Client: The target is a DUF2470 domain-containing protein from Dothideomycetes incertae sedis.

Target sequence: MGDTKDAAAKQRIISHMNADHQDSVMRYVEHYHNLSSFSARNAKLIDISLNEMRIDVDGKKYSISFEPTLESFRDARERVIAMDLEATASLKRSDITLKEYLRPQGRHSIILVLCLIGYAALFSRRNWQPGSYQYDYIWRHTPFLIPTLVKYQPLGLSLMVGLHTIETVYMWSRLSKHSVPTFSRVWWMWTVSTFCEGFGAHERVSSYVSRKREQKAKQKH

Starting nanobody, numbered sequentially: QVQLQESGGGLVQAGGSLRLSCAASGSTSGILYMGWYRQAPGKEREQVAGIYVTGYTAYADSVKGRFTISRDNDTVYLQMNSLKPEDTAVYYCAARAPGSSGSPGTYRYWGQGTQVTVSS

Folding the sequences together gives this model.
Amino acid sequence: MGDTKDAAAKQRIISHMNADHQDSVMRYVEHYHNLSSFSARNAKLIDISLNEMRIDVDGKKYSISFEPTLESFRDARERVIAMDLEATASLKRSDITLKEYLRPQGRHSIILVLCLIGYAALFSRRNWQPGSYQYDYIWRHTPFLIPTLVKYQPLGLSLMVGLHTIETVYMWSRLSKHSVPTFSRVWWMWTVSTFCEGFGAHERVSSYVSRKREQKAKQKH
Amino acid sequence: QVQLQESGGGLVQAGGSLRLSCAASGSTSGILYMGWYRQAPGKEREQVAGIYVTGYTAYADSVKGRFTISRDNDTVYLQMNSLKPEDTAVYYCAARAPGSSGSPGTYRYWGQGTQVTVSS
Repeated sequence: MGDTKDAAAKQRIISHMNADHQDSVMRYVEHYHNLSSFSARNAKLIDISLNEMRIDVDGKKYSISFEPTLESFRDARERVIAMDLEATASLKRSDITLKEYLRPQGRHSIILVLCLIGYAALFSRRNWQPGSYQYDYIWRHTPFLIPTLVKYQPLGLSLMVGLHTIETVYMWSRLSKHSVPTFSRVWWMWTVSTFCEGFGAHERVSSYVSRKREQKAKQKH
Repeated sequence: QVQLQESGGGLVQAGGSLRLSCAASGSTSGILYMGWYRQAPGKEREQVAGIYVTGYTAYADSVKGRFTISRDNDTVYLQMNSLKPEDTAVYYCAARAPGSSGSPGTYRYWGQGTQVTVSS
């Protein structure tokens, strides 16, 4: 039976890794056991010893050996950092994990609203016809514009949907690079946001990454 | 995709030194970790030392202070000093690296091994 102080130290490490470094725990099973990002999304550290880490993923148990074994739990911090950097490099991921969704604010909120209005206006040619809400409140005052709007509506809708789709597909690449689990709550929030507002969501991801890198540089000292 | 070739083994008196080399060839730019393992007759293969892509090194308790791992490009070295008869084993080089083109994931590659014998 192990020392009660060793059991308490193990539990503190396990709790810390699961609370603050769950992204690392996911990368360990992705790298060492070749799990997909989706399969690894619920990875949880369940035990750590001088010989190995044990990780549970949706009821399946995975063992990751320390090679070589640890001398003491004092050495564990450096080892798990080195192993995470190995995994991050192997998976070709950023050292910054995008852990949350940032809502649009200010200019980005205005852009989102304008894009949603644009989708609504372009959704159907019927929106420029008598009897529609859009016509009755807006276009009936400028009927000379209706033939032009109807003529170019399919092109406008196609361009808007096409551009936002391209930006959404690119956002998926960025979410993967920043260790966001596919189909997670954060993944969906960024995906839907990018489709709705386009480039503004990309600017917020870049801002998040820049801020986290600045914070990381200050903590290193 | 990576091939590993060990050299430098042999017979040495207790207290002596040997330097093992492991040259990696093939698709070596993706090597993330290189390490040394050993297997004595009738025993399981055990980890001796490792060097990570970051330069971090780690050693088994039984060799710490006596063995030094280092890496120069695609070659990893194990400097073994103050050798003991207990160090007698076949020493294997290993590496972790990506697989063939189109194969996702990371694989462990092994060398053929080199014999180290320490006489008393």

Consultant: Every structure and binding outcome here is computed rather than measured.

Client: How do the binder substitutions Thr106Tyr and Arg108Leu together affect recognition of the target?

Consultant: Predicted recognition suffers badly. Thr106 originally touches target His31 and hydrogen-bonds to Asn34 and Ser90, while Arg108 pairs with target Glu67. The mutant cannot be placed reliably, and neither substitution can be blamed alone.

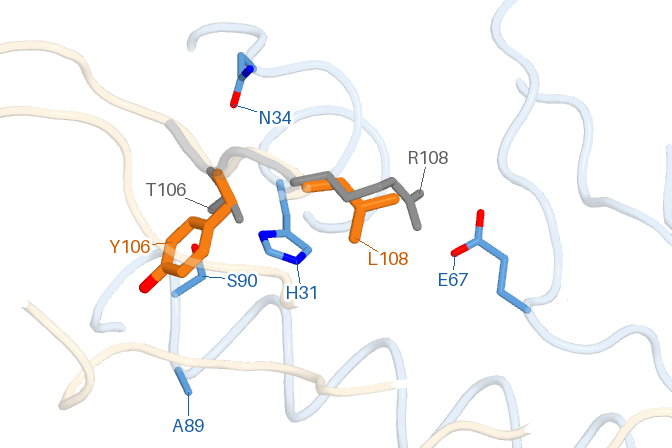
Thr106Tyr and Arg108Leu overlaid on the earlier pose, with old side chains gray, new ones orange, and target residues, including His31 and Glu67, blue. Each close-up shows one of several predicted models, with close polar atoms joined by dashes; the description keeps to bonds found in a majority of the models.

Client: Is Ala58Asp with Thr106Val expected to enhance or reduce affinity?

Consultant: It is expected to reduce it sharply, leaving no convincing pose. Aspartate puts a charge where Ala58 rests against target Pro68, and valine removes the hydroxyl Thr106 offers target Ser90. Either could be costly.

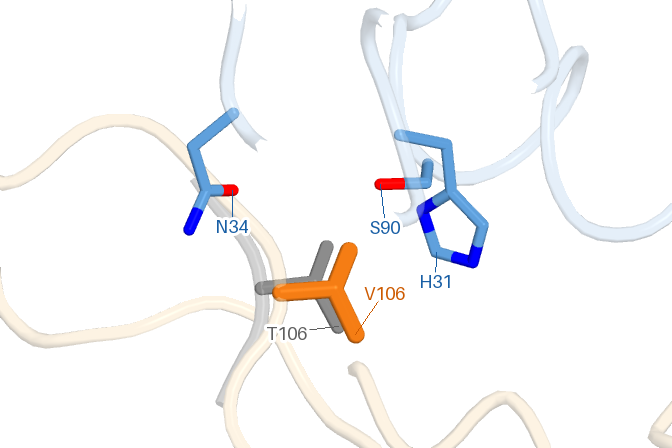
Thr106Val overlaid on the earlier pose near target His31, Asn34 and Ser90.

Client: Is Tyr52Thr with Thr106Arg better than, worse than, or the same as the incumbent, our best design so far?

Consultant: Far worse, in a prediction with no dependable pose. Tyr52 lies against target Arg79, Ala82 and Met83 and hydrogen-bonds to the Glu67 backbone. Threonine probably cannot span that surface, though a long, charged Arg106 may also interfere.

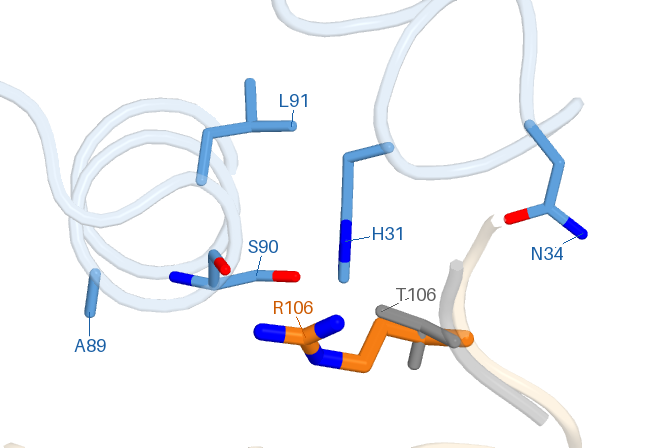
Thr106Arg overlaid on the earlier pose near target His31, Asn34 and Ser90.

Client: Does Tyr52His enhance binding?

Consultant: No, predicted binding falls steeply. His52 touches target Pro68 and Arg79 but loses Ala82, Met83 and the Glu67 backbone bond. The binder shifts and, despite some new packing, its Tyr33 and Tyr37 also lose their hydrogen bonds to Glu67. Tyrosine's longer reach seems to hold this network in register.

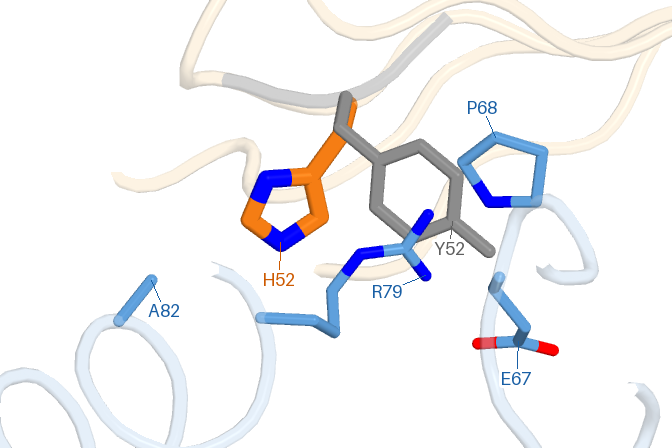
Tyr52His near target Glu67, Pro68, Arg79 and Ala82, with the old binder overlaid on the new pose.

Client: What does Val53Ala do to recognition?

Consultant: Predicted recognition looks essentially the same. Val53 only grazes target Glu86 and alanine makes no lasting contact, so there is apparently little to lose. The starting design remains the incumbent.

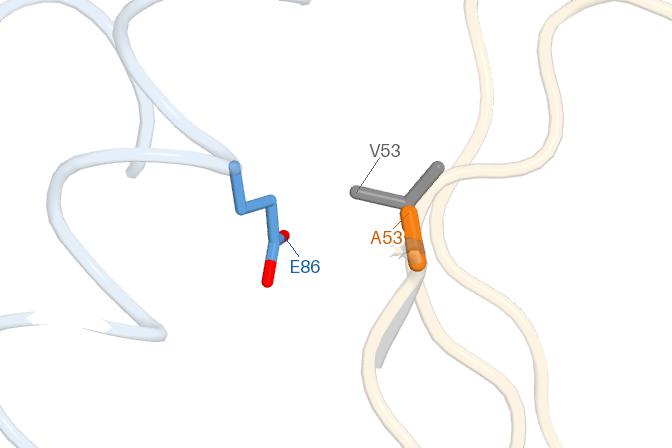
Val53Ala beside target Glu86.

Client: Should Arg96Leu raise or lower affinity?

Consultant: It is expected to lower it greatly. Arg96, in CDR3, forms salt bridges with target Glu67 and Glu86. Leucine offers these acids no countercharge, which may explain why the mutant finds no reliable pose.

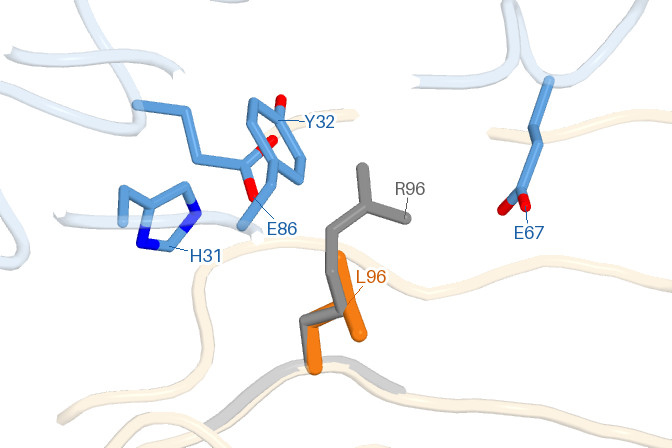
Arg96Leu overlaid on the earlier pose near target Glu67 and Glu86.

Client: How does Arg96Lys compare with the incumbent?

Consultant: It is predicted to be far worse, again with uncertain placement. Positive charge alone seems insufficient: arginine's broad guanidinium group can probably link the target's two glutamates in a way that lysine's single amine cannot.

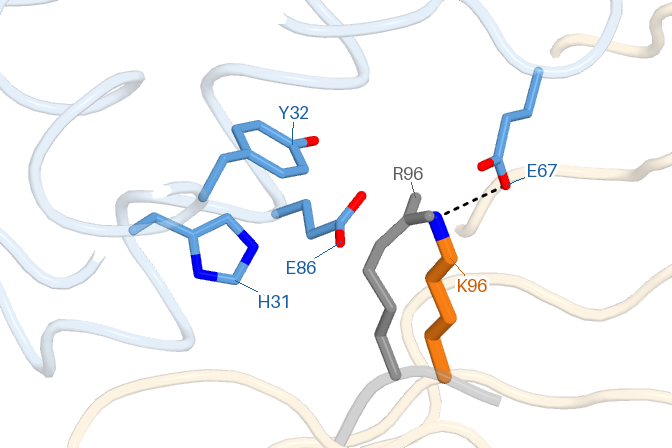
Arg96Lys near target His31, Tyr32, Glu67 and Glu86.

Client: Does Arg108Asn strengthen binding?

Consultant: No, modelled binding is about the same, and the incumbent stays. The salt bridge from position 108 to target Glu67 disappears, while binder Arg96 gains packing against target Glu86. That bridge looks dispensable, perhaps because Glu67 has other binder partners.

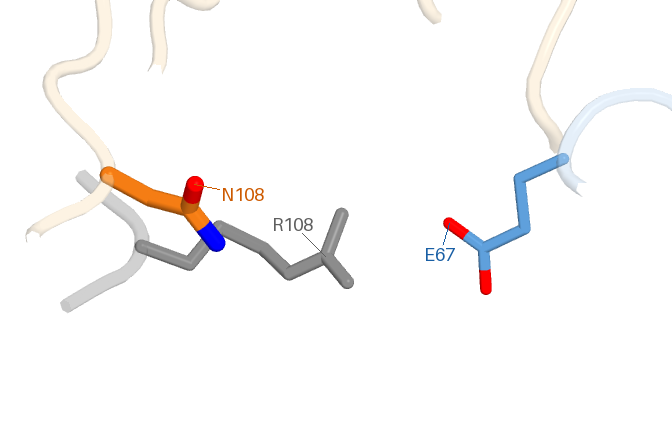
Arg108Asn beside target Glu67.

Client: Could you explain the effect of Leu32Tyr with Val53Ile on recognition?

Consultant: Predicted recognition improves, making this mutant the incumbent. Binder Tyr32 keeps leucine's contacts with target Glu86 and Ser90 and trades Ala89 for His31. Ile53 settles against Glu86, which valine only brushes. Both larger side chains plausibly fill the interface better, but their contributions are not separated.

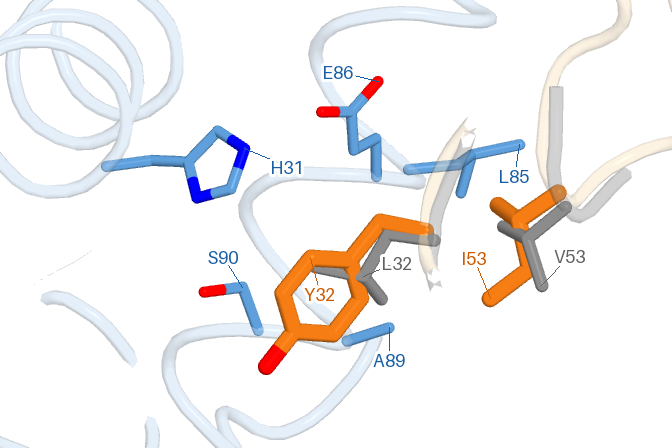
Leu32Tyr and Val53Ile near target His31, Glu86, Ala89 and Ser90.

Client: Is Tyr32Arg with Tyr56His likely to be affinity-enhancing or affinity-reducing?

Consultant: It is expected to be strongly reducing, with no trustworthy pose. Arginine replaces the ring lying against target His31. Histidine shortens Tyr56, which covers target Glu78, Arg79 and Ala82 and hydrogen-bonds to Arg79. Packing could suffer at either site.

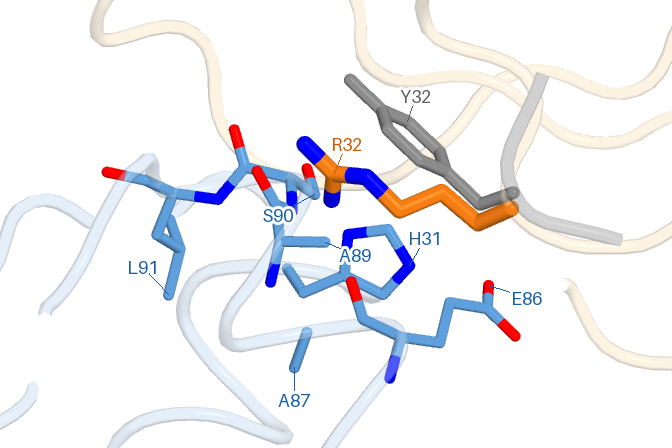
Tyr32Arg overlaid on the earlier pose near target His31, Glu86 and Ser90.

Client: Is Tyr56Asn with Arg96Phe better, worse, or the same?

Consultant: Far worse by prediction, with placement unresolved. Asparagine lacks the broad face Tyr56 presents to the target helix, and phenylalanine cannot form Arg96's salt bridges. Given the other mutants at 96, that loss could suffice, so this says little about 56.

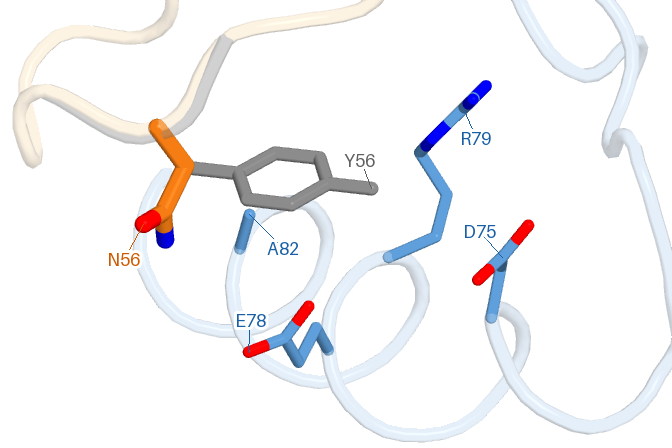
Tyr56Asn overlaid on the earlier pose near target Glu78, Arg79 and Ala82.

Client: Does Ile53Thr enhance binding?

Consultant: No, it greatly reduces predicted binding. Threonine hydrogen-bonds to target Glu86 instead of packing against it. Binder Tyr32 also loses target His31 and Ser90, and binder Tyr52 loses target Met83. Since alanine is tolerated in the starting design, the trouble may be a polar contact that unsettles its neighbours, more than size itself.

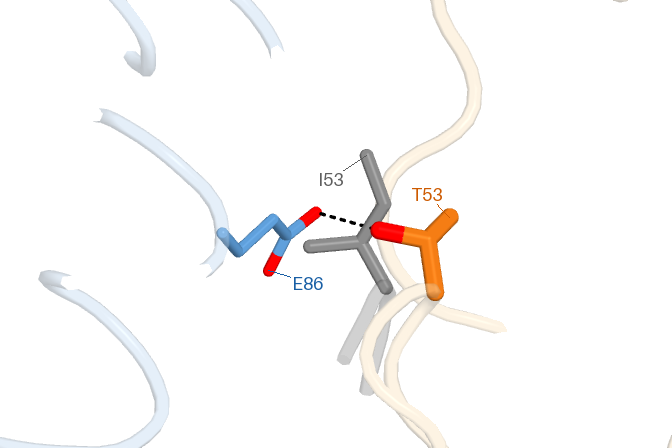
Ile53Thr beside target Glu86, with the old binder overlaid on the new pose.

Client: How does recognition respond to Tyr33Met with Tyr52Asp?

Consultant: It is predicted to suffer severely, and no clear pose emerges. Both tyrosines hydrogen-bond to the backbone of target Glu67. The substitutions remove their rings and hydroxyls, and aspartate may also be repelled by the target's nearby glutamates.

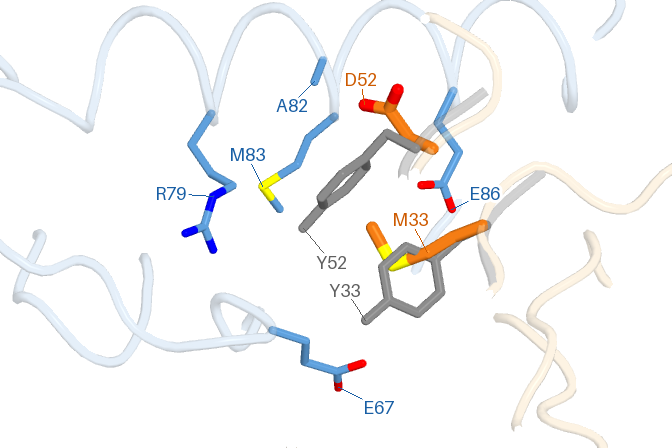
Tyr33Met and Tyr52Asp overlaid on the earlier pose near target Glu67, Arg79, Met83 and Glu86.

Client: Would Arg96His with Pro104Asp increase or decrease affinity?

Consultant: A large decrease is expected, without a credible pose. Histidine is shorter than arginine and mostly neutral, so it probably cannot bridge target Glu67 and Glu86. Pro104 only skims target Asn34, and the effect of replacing it alone is unknown.

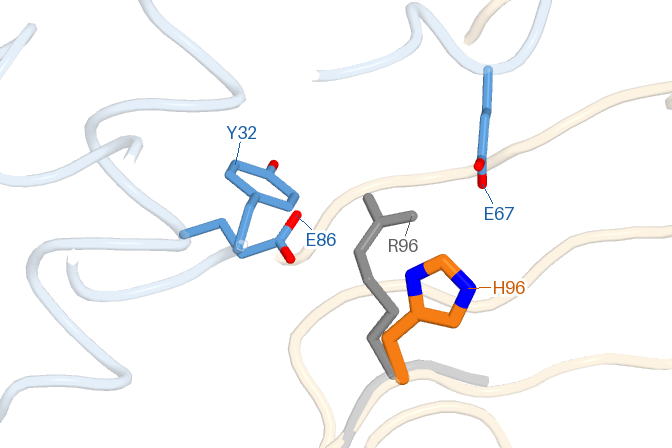
Arg96His overlaid on the earlier pose near target Tyr32, Glu67 and Glu86.

Client: Where does Tyr32Leu with Arg108Leu stand against the incumbent?

Consultant: It is predicted to be worse. Leu32 retains target Glu86 and Ser90 but misses His31. Leu108 gives up the bridge to target Glu67, and binder Thr106 loses its backbone hydrogen bond to target Asn34. The tolerance of Arg108Asn points toward the missing ring, although leucine at 108 could carry its own cost.

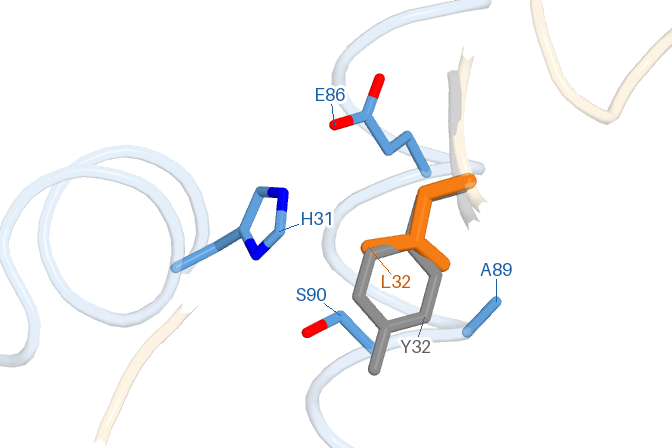
Tyr32Leu near target His31, Glu86, Ala89 and Ser90.

Client: Does Thr54Ser enhance binding?

Consultant: Yes, it enhances predicted binding, and this mutant becomes the incumbent. Serine lacks threonine's methyl group but still sits against target Leu85, while binder Tyr56 loses its hydrogen bond to target Arg79. These contacts do not explain the gain.

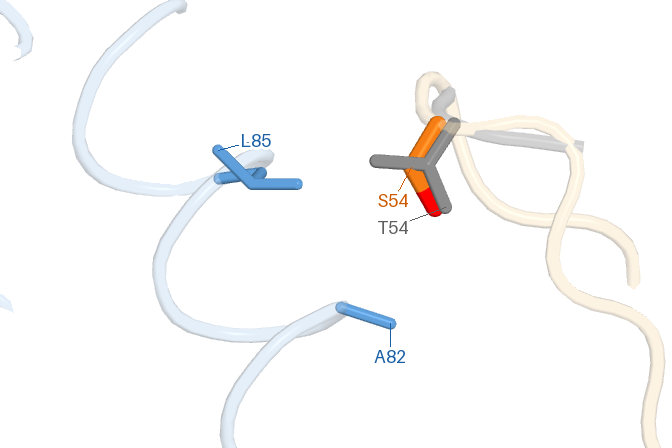
Thr54Ser near target Ala82 and Leu85.

Client: Which design is best overall?

Consultant: The one carrying Leu32Tyr, Val53Ile and Thr54Ser. It is predicted to bind far better than the start, with a confidently modelled interface.

Its sequence: QVQLQESGGGLVQAGGSLRLSCAASGSTSGIYYMGWYRQAPGKEREQVAGIYISGYTAYADSVKGRFTISRDNDTVYLQMNSLKPEDTAVYYCAARAPGSSGSPGTYRYWGQGTQVTVSS

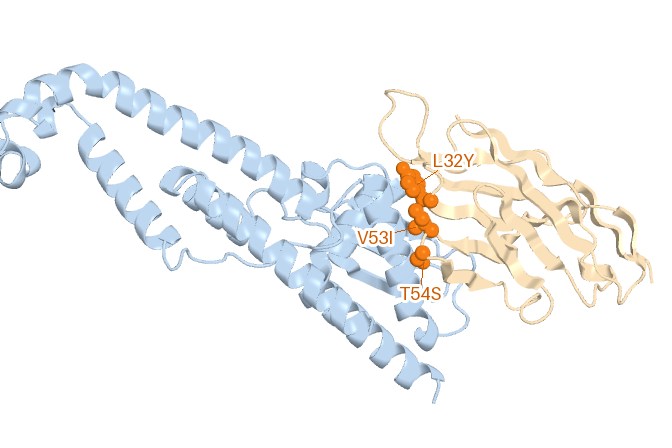
The whole final complex, target pale blue and binder pale orange, with the Leu32Tyr, Val53Ile and Thr54Ser side chains as orange spheres.

Client: What does this target want from a binder?

Consultant: The predictions favor arginine at binder position 96, bridging target Glu67 and Glu86, and tyrosine at 52, reaching from the target's Glu67 backbone to the helix bearing Arg79, Ala82 and Met83. Single substitutions support both choices.

Around them, the favored binder pairs an aromatic Tyr32 with a nonpolar Ile53 against target Glu86, and has a small Ser54 beside target Leu85. It also keeps Tyr33, Tyr56, Ala58 and Thr106 for packing or hydrogen bonding, though these are only ever changed alongside another position. Binder Tyr37 and Lys64 bond to target Glu67 and Glu71 respectively, but are untested.

The predictions argue against replacing Arg96, even with lysine, shortening Tyr52, or putting threonine at 53, whereas Arg108 can give way to asparagine. An extra hydrogen bond or salt bridge is not automatically valuable here, especially if the surrounding packing suffers.